# A helical minibinder on Rhizobium cytochrome c

The starting design is a 66-residue minibinder that lays its first and third helices against cytochrome c from Rhizobium.

Target sequence: MRLLQARLFLLLVIGVGSLADASFSGSDLVPLRKQDMKDISAAAKAISDMFLDPTTYDAKALSSAAQTISAKSGQTIIEHFSFEIPAAGSDAKANILEDRNRFARLADDLKAYADALGAAAQKNPGEMANDMRMKPGKPMSGGPFGTDVSAEMLGSIPAEHLFHLMLQTCKACHARFREKHQ

Starting design: DDDDEEFLELLMEGEEAFLKAPSPEEAEKKFKEIISESKNPKKFYKYYKRFFPYYIKNKEKYFKKI

Computed backbone of the complex, before any changes:
């Protein structure tokens, strides 16, 4: 009884481990990359909608959207685009593998802007505060290629301005590393 | 959602065209051209109207950073 049960548990553990490893190897990267971009896009649109109509602002919704972008940027996106490029069904250019420093910088900038938006949501649990709004006479500084900005420095930038910096980061990455659609 | 991706692509394209334009008048013209081909031009135009006055009022500060 014990020897037979131990062999059965060992076989189940081995089988489960092998199936889990197979689920994430090889050809799964293209669907994963596409789904991650769709999730980022939906989150970014949700944030845009709250700035377009501040009466719809919900701090938990902003925090959740920011976390989605953060989780799918930075090191995560760097690793997901580290091989199998170009690939069938993907618009990703092979220069991602050659220009890794620029790709990584843009991925890290995207994460930094998303994290700063999340922090702004934590500071503003109620209605959209006036200091979250982009101000007339305040330049849109700190582009994706221009500066290494600290979390403290990003925290002083209005959340609406941070969102537009994030969009510029998205555009810069797509312009450099993605094939244009027909 | 594919509509989400299209909206954000046109938004990014419009903001880039706005930031790179040599004048606010050329920025507005280019942005309106992009909007006119959108599947959801009313929503896109609402976003543009929210942000365009900030860019126009601060033309030199924004257009020097392109």
């Amino acid at each position: 009884m014990r020897l037979l049960q131990a062999r059965l548990f060992l076989l189940l553990v081995i089988g489960v481990g092998s199936l889990a490893d197979a689920s994430f190897s090889g050809s799964d990267l293209v669907p994963l990359r596409k789904q991650d971009m769709k999730d980022i896009s939906a989150a970014a649109k949700a944030i845009s909608d709250m700035f377009l109509d501040p009466t719809t602002y919900d701090a938990k919704a902003l925090s959740s959207a920011a976390q989605t972008i953060s989780a799918k940027s930075g090191q995560t996106i760097i690793e997901h685009f580290s091989f199998e490029i170009p690939a069938a069904g993907s618009d990703a250019k092979a220069n991602i593998l050659e220009d890794r420093n620029r790709f990584a910088r843009l991925a890290d900038d995207l994460k930094a802007y998303a994290d700063a938006l999340g922090a702004a949501a934590q500071k503003n649990p109620g209605e959209m505060a006036n200091d979250m709004r982009m101000k007339p006479g305040k330049p849109m500084s700190g582009g994706p290629f221009g500066t290494d900005v600290s979390a403290e420095m990003l925290g002083s930038i209005p959340a609406e301005h941070l969102f537009h910096l994030m969009l510029q980061t998205c555009k810069a990455c797509h312009a450099r590393f993605r094939e244009k659609h027909q | 959602d594919d509509d989400d991706e299209e909206f954000l692509e046109l938004l990014m394209e419009g903001e880039e065209a706005f930031l790179k334009a040599p004048s606010p008048e050329e920025a507005e013209k280019k942005f309106k051209e992009i909007i006119s081909e959108s599947k959801n031009p009313k929503k896109f135009y609402k976003y543009y109207k929210r942000f365009f006055p900030y860019y126009i009022k601060n033309k030199e500060k924004y257009f020097k950073k392109i």

Binder helix 1 runs across two target helices, with L8 against the target's S41, A44 and K45, and L11 and M12 against its L167. Binder helix 3 covers the target's H164 and reaches the loop around its M134. All structures and binding effects here are predictions from computer models, not measurements.

## Helix 1 and the end of helix 3

Round 1 makes L19E, and predicted affinity stays about the same. The binder's L19 rests on the target's Q168, whereas glutamate only grazes it, and binder D4 picks up target S41. The leucine contact seems to contribute little, but the starting design stays.

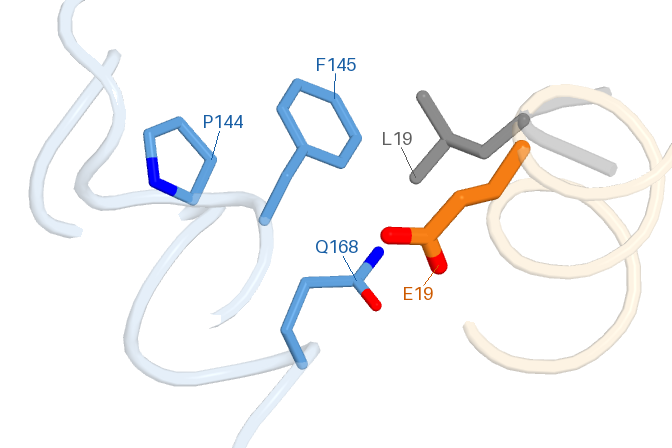
L19E near target P144, F145 and Q168, with the old side chain gray, the new one orange and target residues blue. These views use one predicted model apiece and draw its polar contacts as dashes; a bond that most other predictions lack is treated as absent in the text.

Round 2 sets L11F against the starting design, and the variant is predicted to bind more weakly. The binder's L11 lies against the target's L167. With phenylalanine the model finds no reliable pose, so a poor fit for the ring is only an inference. Leucine stays.

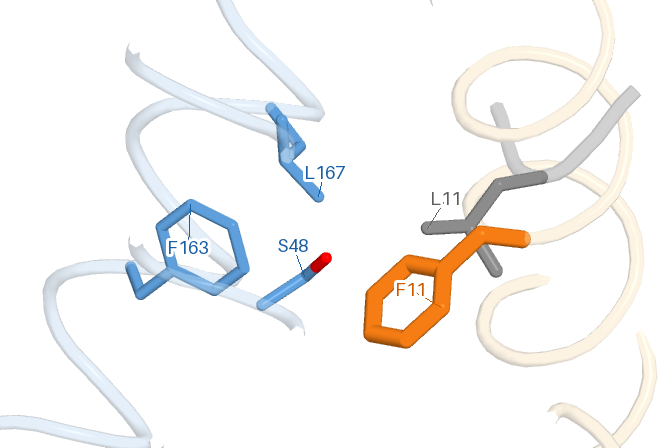
L11F with target S48, F163 and L167.

Under N58Q+K61Y, in round 3, the modelled interaction is essentially unaffected. Binder N58 only brushes the target loop, while the longer Q58 hydrogen-bonds to the backbone of target K38's distant namesake, K138, and meets P139 and F145. Binder Y61 loses the lysine's faint touch on P139. The added contacts bring no net benefit, and neither change is kept.

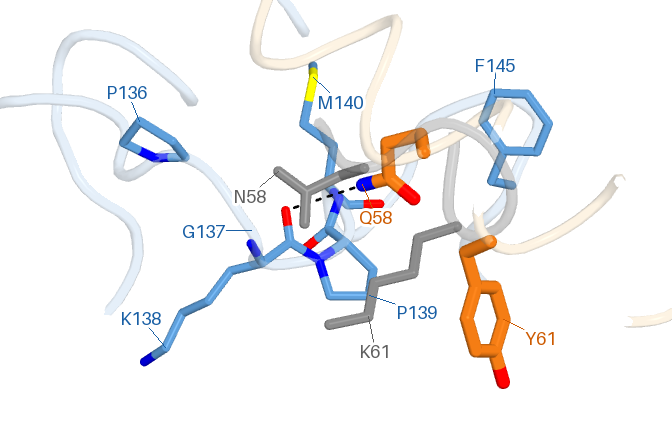
N58Q+K61Y beside the target loop from P136 to M140, and F145.

## The target's K45 and the central helical face

Round 4 brings L8I+K43E, and the bottom line is improved predicted binding. Binder I8 touches the same target residues as leucine: S41, A44 and K45. At binder position 43, lysine pairs with the target's D49 but sits near its positive K45; glutamate reverses this, pairing with K45 and sitting near D49. Binder E5 also gains contact with target S41, and binder Y54 a hydrogen bond to the target's K135 backbone.

Either the branched side chain or the charge reversal could be responsible. Both carry forward in the best design so far.

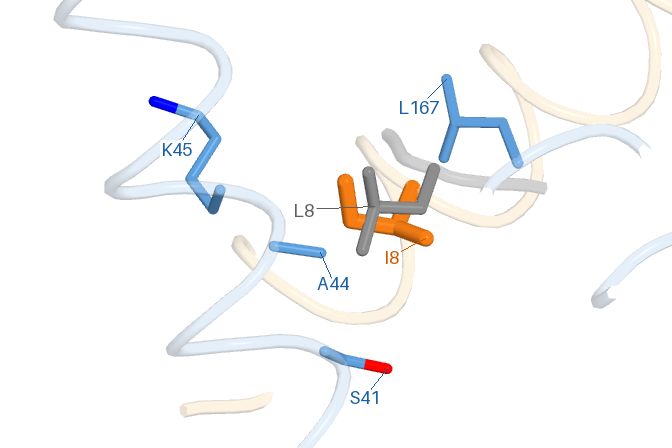
L8I with target S41, A44, K45 and L167.

For M12L, in round 5, the modelled interface is likely worse than that of the best design so far. The binder's M12 lies across the target's L167, C170 and K171. The leucine variant has no dependable pose, which leaves the cause unclear, and it is set aside.

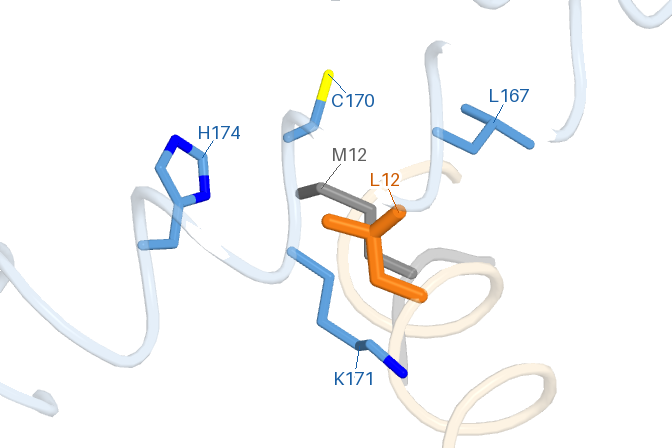
M12L with target L167, C170, K171 and H174.

## Helix 3 against the target's M134 loop

Round 6 makes F51M, and predicted affinity goes up. The binder's F51 contacts the target's M134, E160 and H164; methionine keeps M134 and H164. The hydrogen bonds from binder Y47 to target H164 and from binder Y54 to target K135 disappear, so the gain comes despite lost contacts. A flexible, nonpolar chain may settle here more easily than a rigid ring. M51 joins the best design so far.

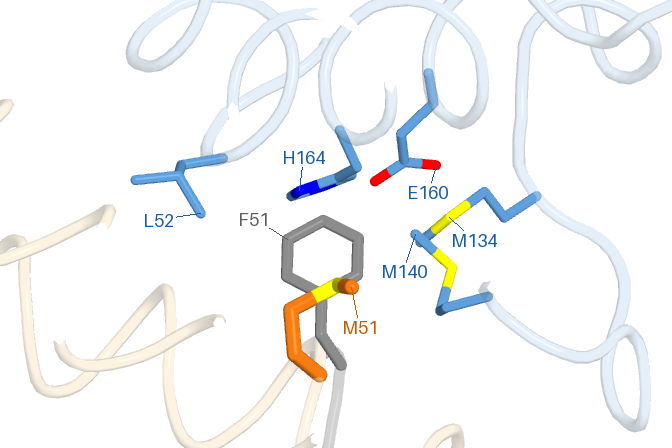
F51M among target L52, M134, M140, E160 and H164.

Round 7 compares R50D+Y54D with that design, and the variant is expected to bind far more weakly. Binder R50 forms a salt bridge with the target's E160, though close to its R133, and binder Y54 leans on its K135. The variant cannot be placed with confidence. Aspartate could repel E160 from position 50 and offer too little surface at 54, but the effects cannot be separated. Both changes are dropped.

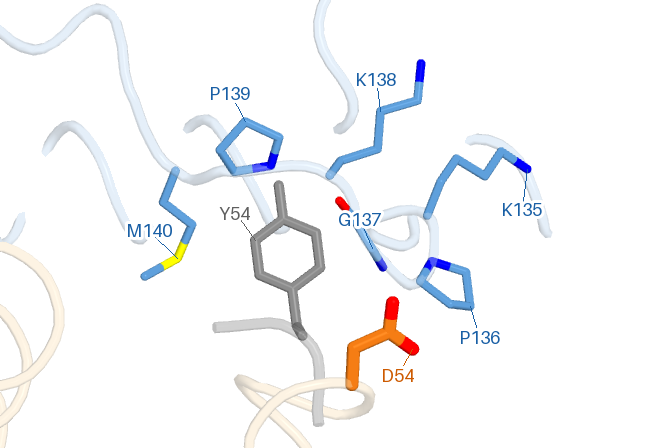
Y54D beside the target loop from K135 to M140.

## Helix 1 along the target's H164 to R178

Under M12L, tried in round 8 with M51 now present, the predicted interaction is strongly disfavoured. Here the binder's methionine touches target C170 and K171. Leucine keeps both and adds L167, while binder L19 loses target Q168. These small shifts hardly explain so large a drop. Methionine remains for now.

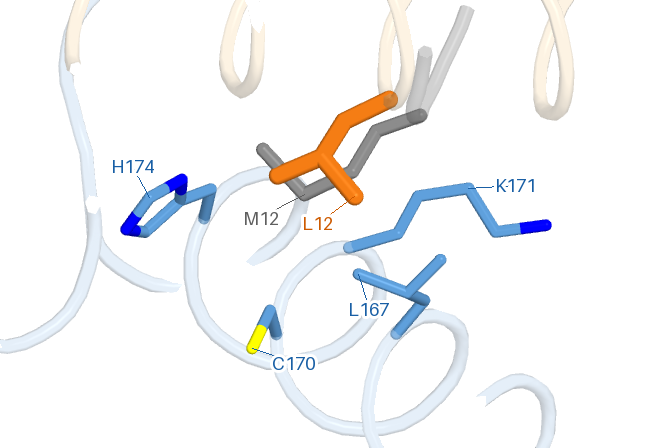
M12L beside target L167, C170, K171 and H174.

Round 9 combines L11F+E15K, and the bottom line is much poorer predicted binding. Binder E15 hydrogen-bonds to the target's H164 and, like binder L11, lies against its L167. No trustworthy pose emerges for the variant. Lysine cannot accept a hydrogen bond as glutamate does, which may compound the cost already seen for F11. Neither is kept.

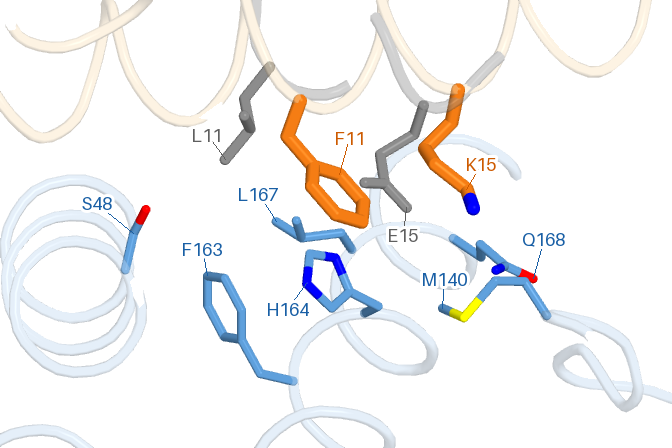
L11F+E15K, laid onto the earlier design's pose, near target F163, H164, L167 and Q168.

For D2E+E15T, in round 10, the modelled interface is likely far worse than that of the best design so far. Binder D2 has a salt bridge to the target's K38, which E2 scarcely reaches. Binder T15 touches target Q168 but gives up H164 and L167, presumably because it is too short. Binder Y47 regains its hydrogen bond to H164, yet two other polar links are gone, and either loss could matter. The pair is discarded.

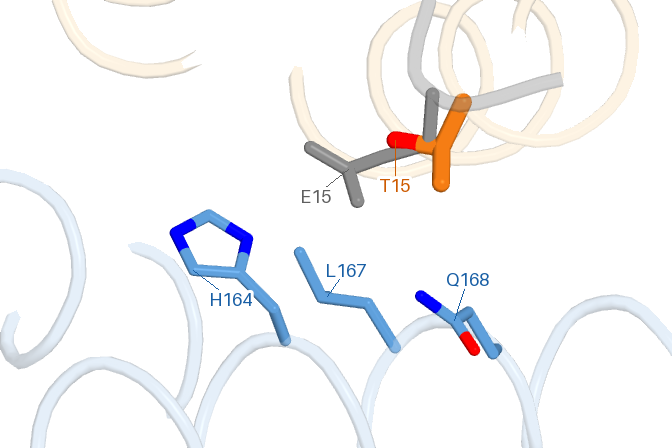
E15T with target H164, L167 and Q168.

Round 11 makes E9Q+L11M, and predicted affinity falls sharply. Binder E9 normally pairs with the target's R178, while binder L11 sits on its L167. Glutamine removes the charge and methionine reshapes the nonpolar contact, but without a settled pose this round cannot divide the blame. Neither goes forward.

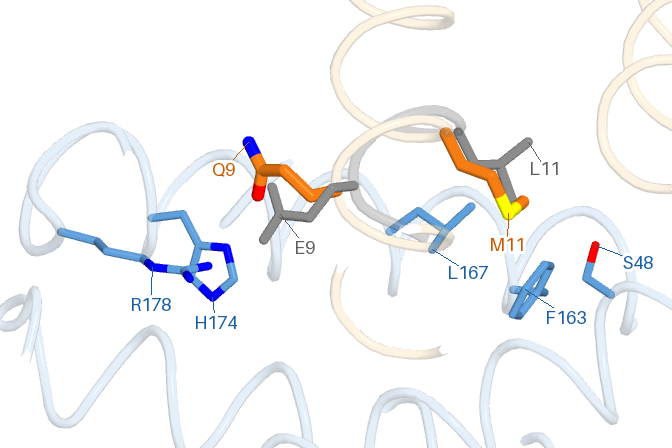
E9Q+L11M with target S48, F163, L167, H174 and R178.

## Helix 2, away from the contact surface

Round 12 sets K32L against the best design so far, and the variant is predicted to bind more weakly. Neither lysine nor leucine at this binder position holds a lasting contact with the target, so contacts offer no explanation. An indirect effect on the binder's fold or charge is possible. Lysine stays.

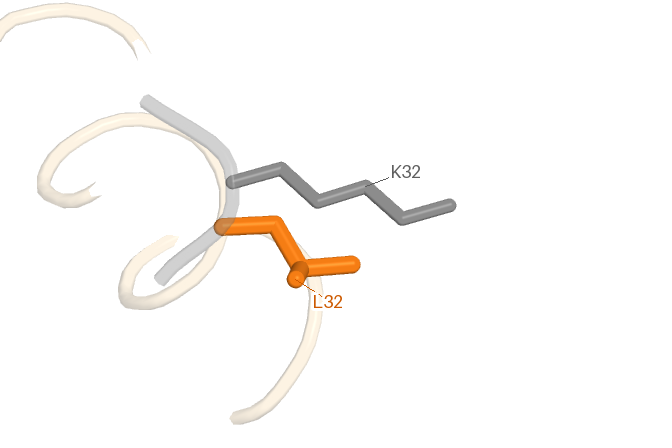
K32L, with no target residue near enough to be drawn.

## Around the target's H164, K171 and R178

Under L11F+E16D, in round 13, the modelled interaction is heavily disfavoured. This time binder F11 has a pose, touching the target's F163 and H164 as well as L167. Binder D16 still meets the target's K171 but, being a carbon shorter than glutamate, loses the salt bridge. Both changes may contribute, and both are dropped. Notice that touching more residues need not mean fitting better.

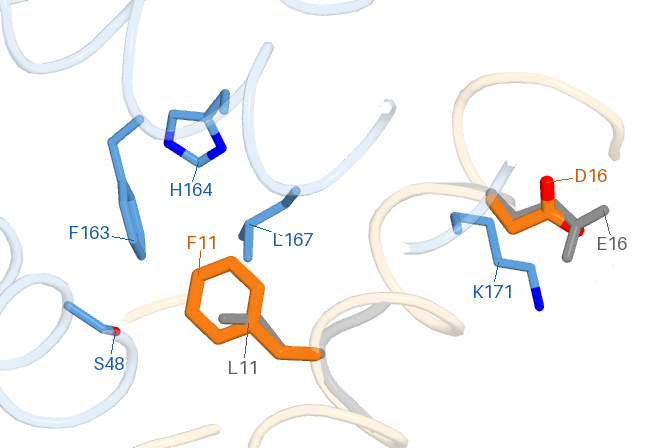
L11F+E16D with target S48, F163, H164, L167 and K171.

Round 14 makes E15P, and the bottom line is far poorer predicted binding, with no reliable pose. Proline cannot reproduce the glutamate's hydrogen bond to target H164, and it lacks the backbone NH needed within a helix. Lysine, threonine and proline at binder position 15 have all appeared in much weaker predicted binders, which suggests that glutamate's reach and chemistry matter. It stays.

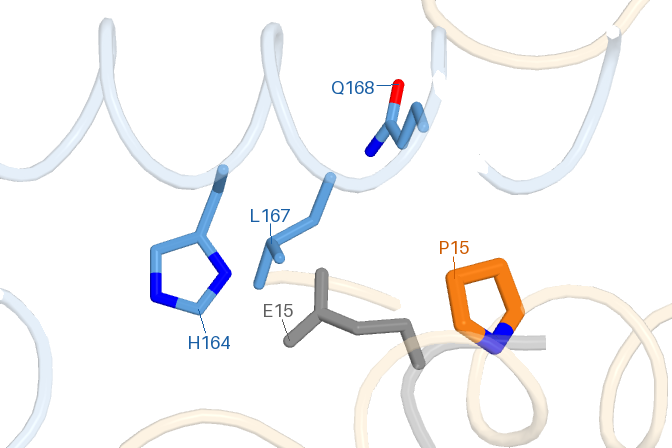
E15P with target H164, L167 and Q168.

For E9D+M51L, in round 15, the predicted interface is likely worse than that of the best design so far. Binder D9 preserves the salt bridge to the target's R178. Binder L51 keeps target H164 but loses M134. Elsewhere, binder M12 gains target L167 and binder N58 bonds to the backbone of target G137. Leucine's shorter reach is a plausible cause, although it is not tested alone. Neither change is kept.

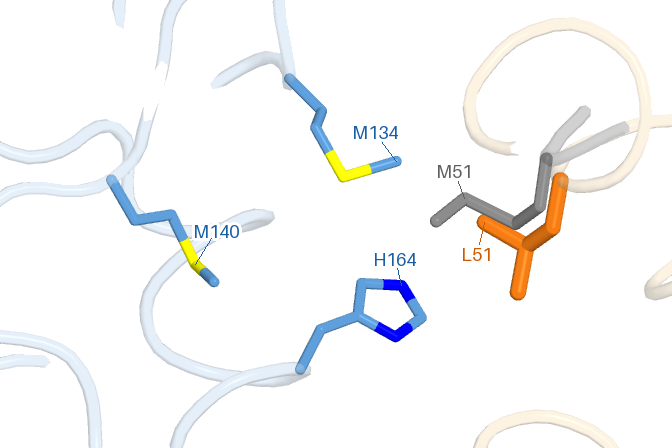
M51L with target M134, M140 and H164.

Round 16 makes E9Q alone, and predicted affinity goes down. The binder's salt bridge to target R178 gives way to glancing contacts with H174 and R178. Since glutamine is nearly the size of glutamate, the missing charge is the likely reason. The drop is smaller than in round 11, suggesting that L11M adds a cost of its own there. E9 stays.

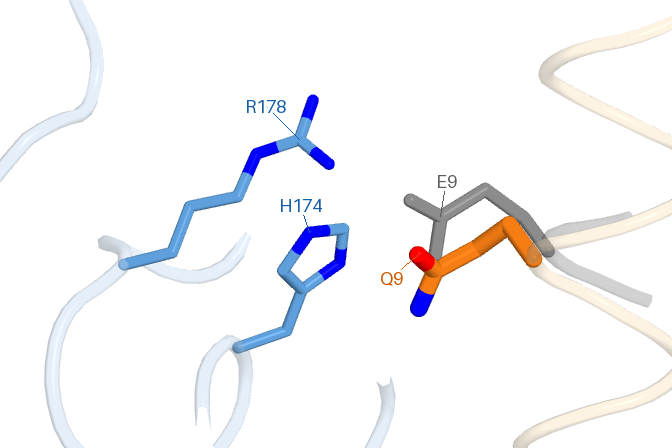
E9Q with target H174 and R178.

## Binder position 12 and the flanking helices

Round 17 compares M12L+E37K with the best design so far, and the variant is predicted to bind more tightly. As in round 8, binder L12 adds target L167 to C170 and K171. Binder position 37, in helix 2, makes no stable target contact with either charge. Binder N58 gains target P139, while binder E5 loses target S41.

M12L alone does much worse on this same background, so the difference lies with adding E37K, though the contacts do not show why. Whether K37 would help without L12 is untested. The pair carries forward together.

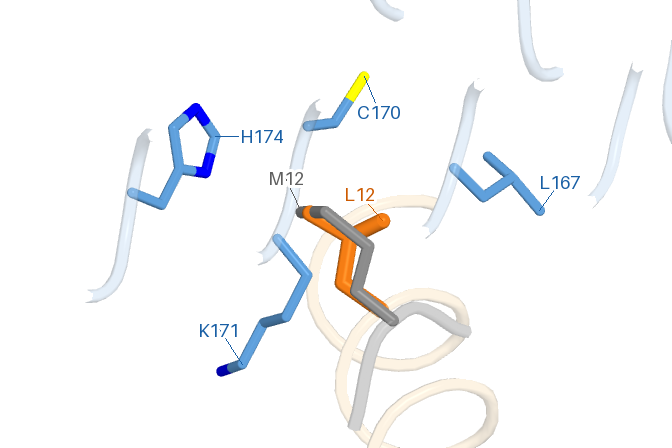
M12L against target L167, C170, K171 and H174.

Under K46E, in round 18, the predicted interaction is strongly disfavoured. Binder K46, in helix 3, only skims the target's L52, and the glutamate variant has no convincing pose. So slight a contact does not account for the result, though the charge reversal might act over a longer range. Lysine stays.

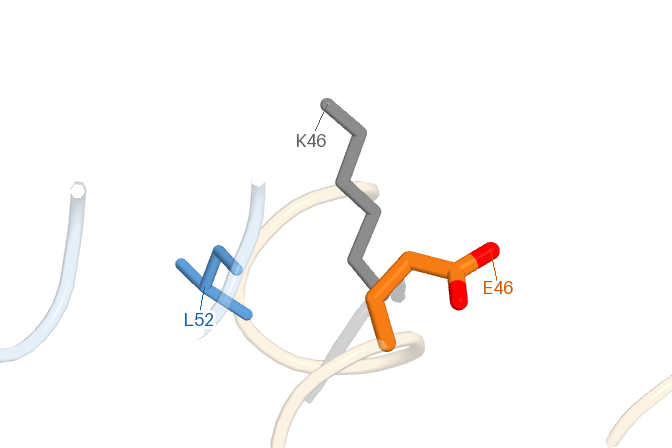
K46E beside target L52.

## What the target wants from a binder

The best design overall comes from round 17 and carries L8I+M12L+E37K+K43E+F51M. Its modelled interface is confident, and its predicted binding is far better than that of the start.

Final design: DDDDEEFIELLLEGEEAFLKAPSPEEAEKKFKEIISKSKNPKEFYKYYKRMFPYYIKNKEKYFKKI

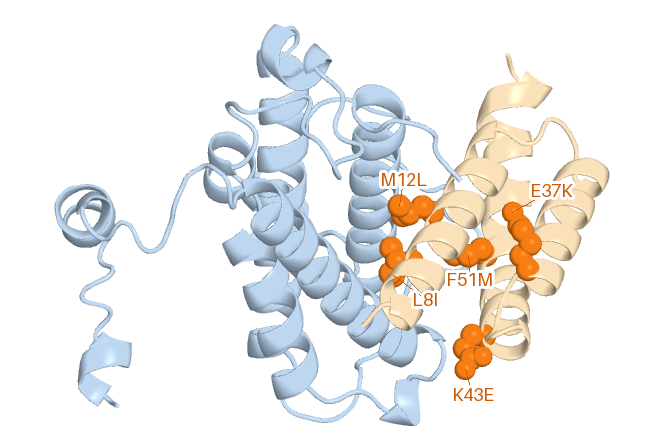
The whole final complex, with the target pale blue, the binder pale orange and side chains that differ from the start as orange spheres.

The predictions favor an aliphatic stripe on binder helix 1: I8 against the target's S41, A44 and K45, and leucine at 11 against its L167. Binder position 12 covers target L167, C170 and K171, with leucine preferred to methionine only alongside binder K37.

Around that stripe, they favor binder glutamates at 9 for target R178, at 15 for H164 and at 16 for K171, with binder D2 pairing with target K38. The evidence is most direct at 9 and 15. Binder E43 arrives together with I8, but its bridge to target K45 is not seen in the final model.

On binder helix 3, they favor flexible methionine at 51, between the target's M134, M140 and H164. They also support keeping binder R50 opposite target E160 and binder Y54 against the target loop, although these are only tested together.

The changes to avoid, by these predictions, are phenylalanine at binder position 11, loss of the charge at 9, replacement of the glutamate at 15, and K32L or K46E, whose costs show that residues with little or no target contact can still matter.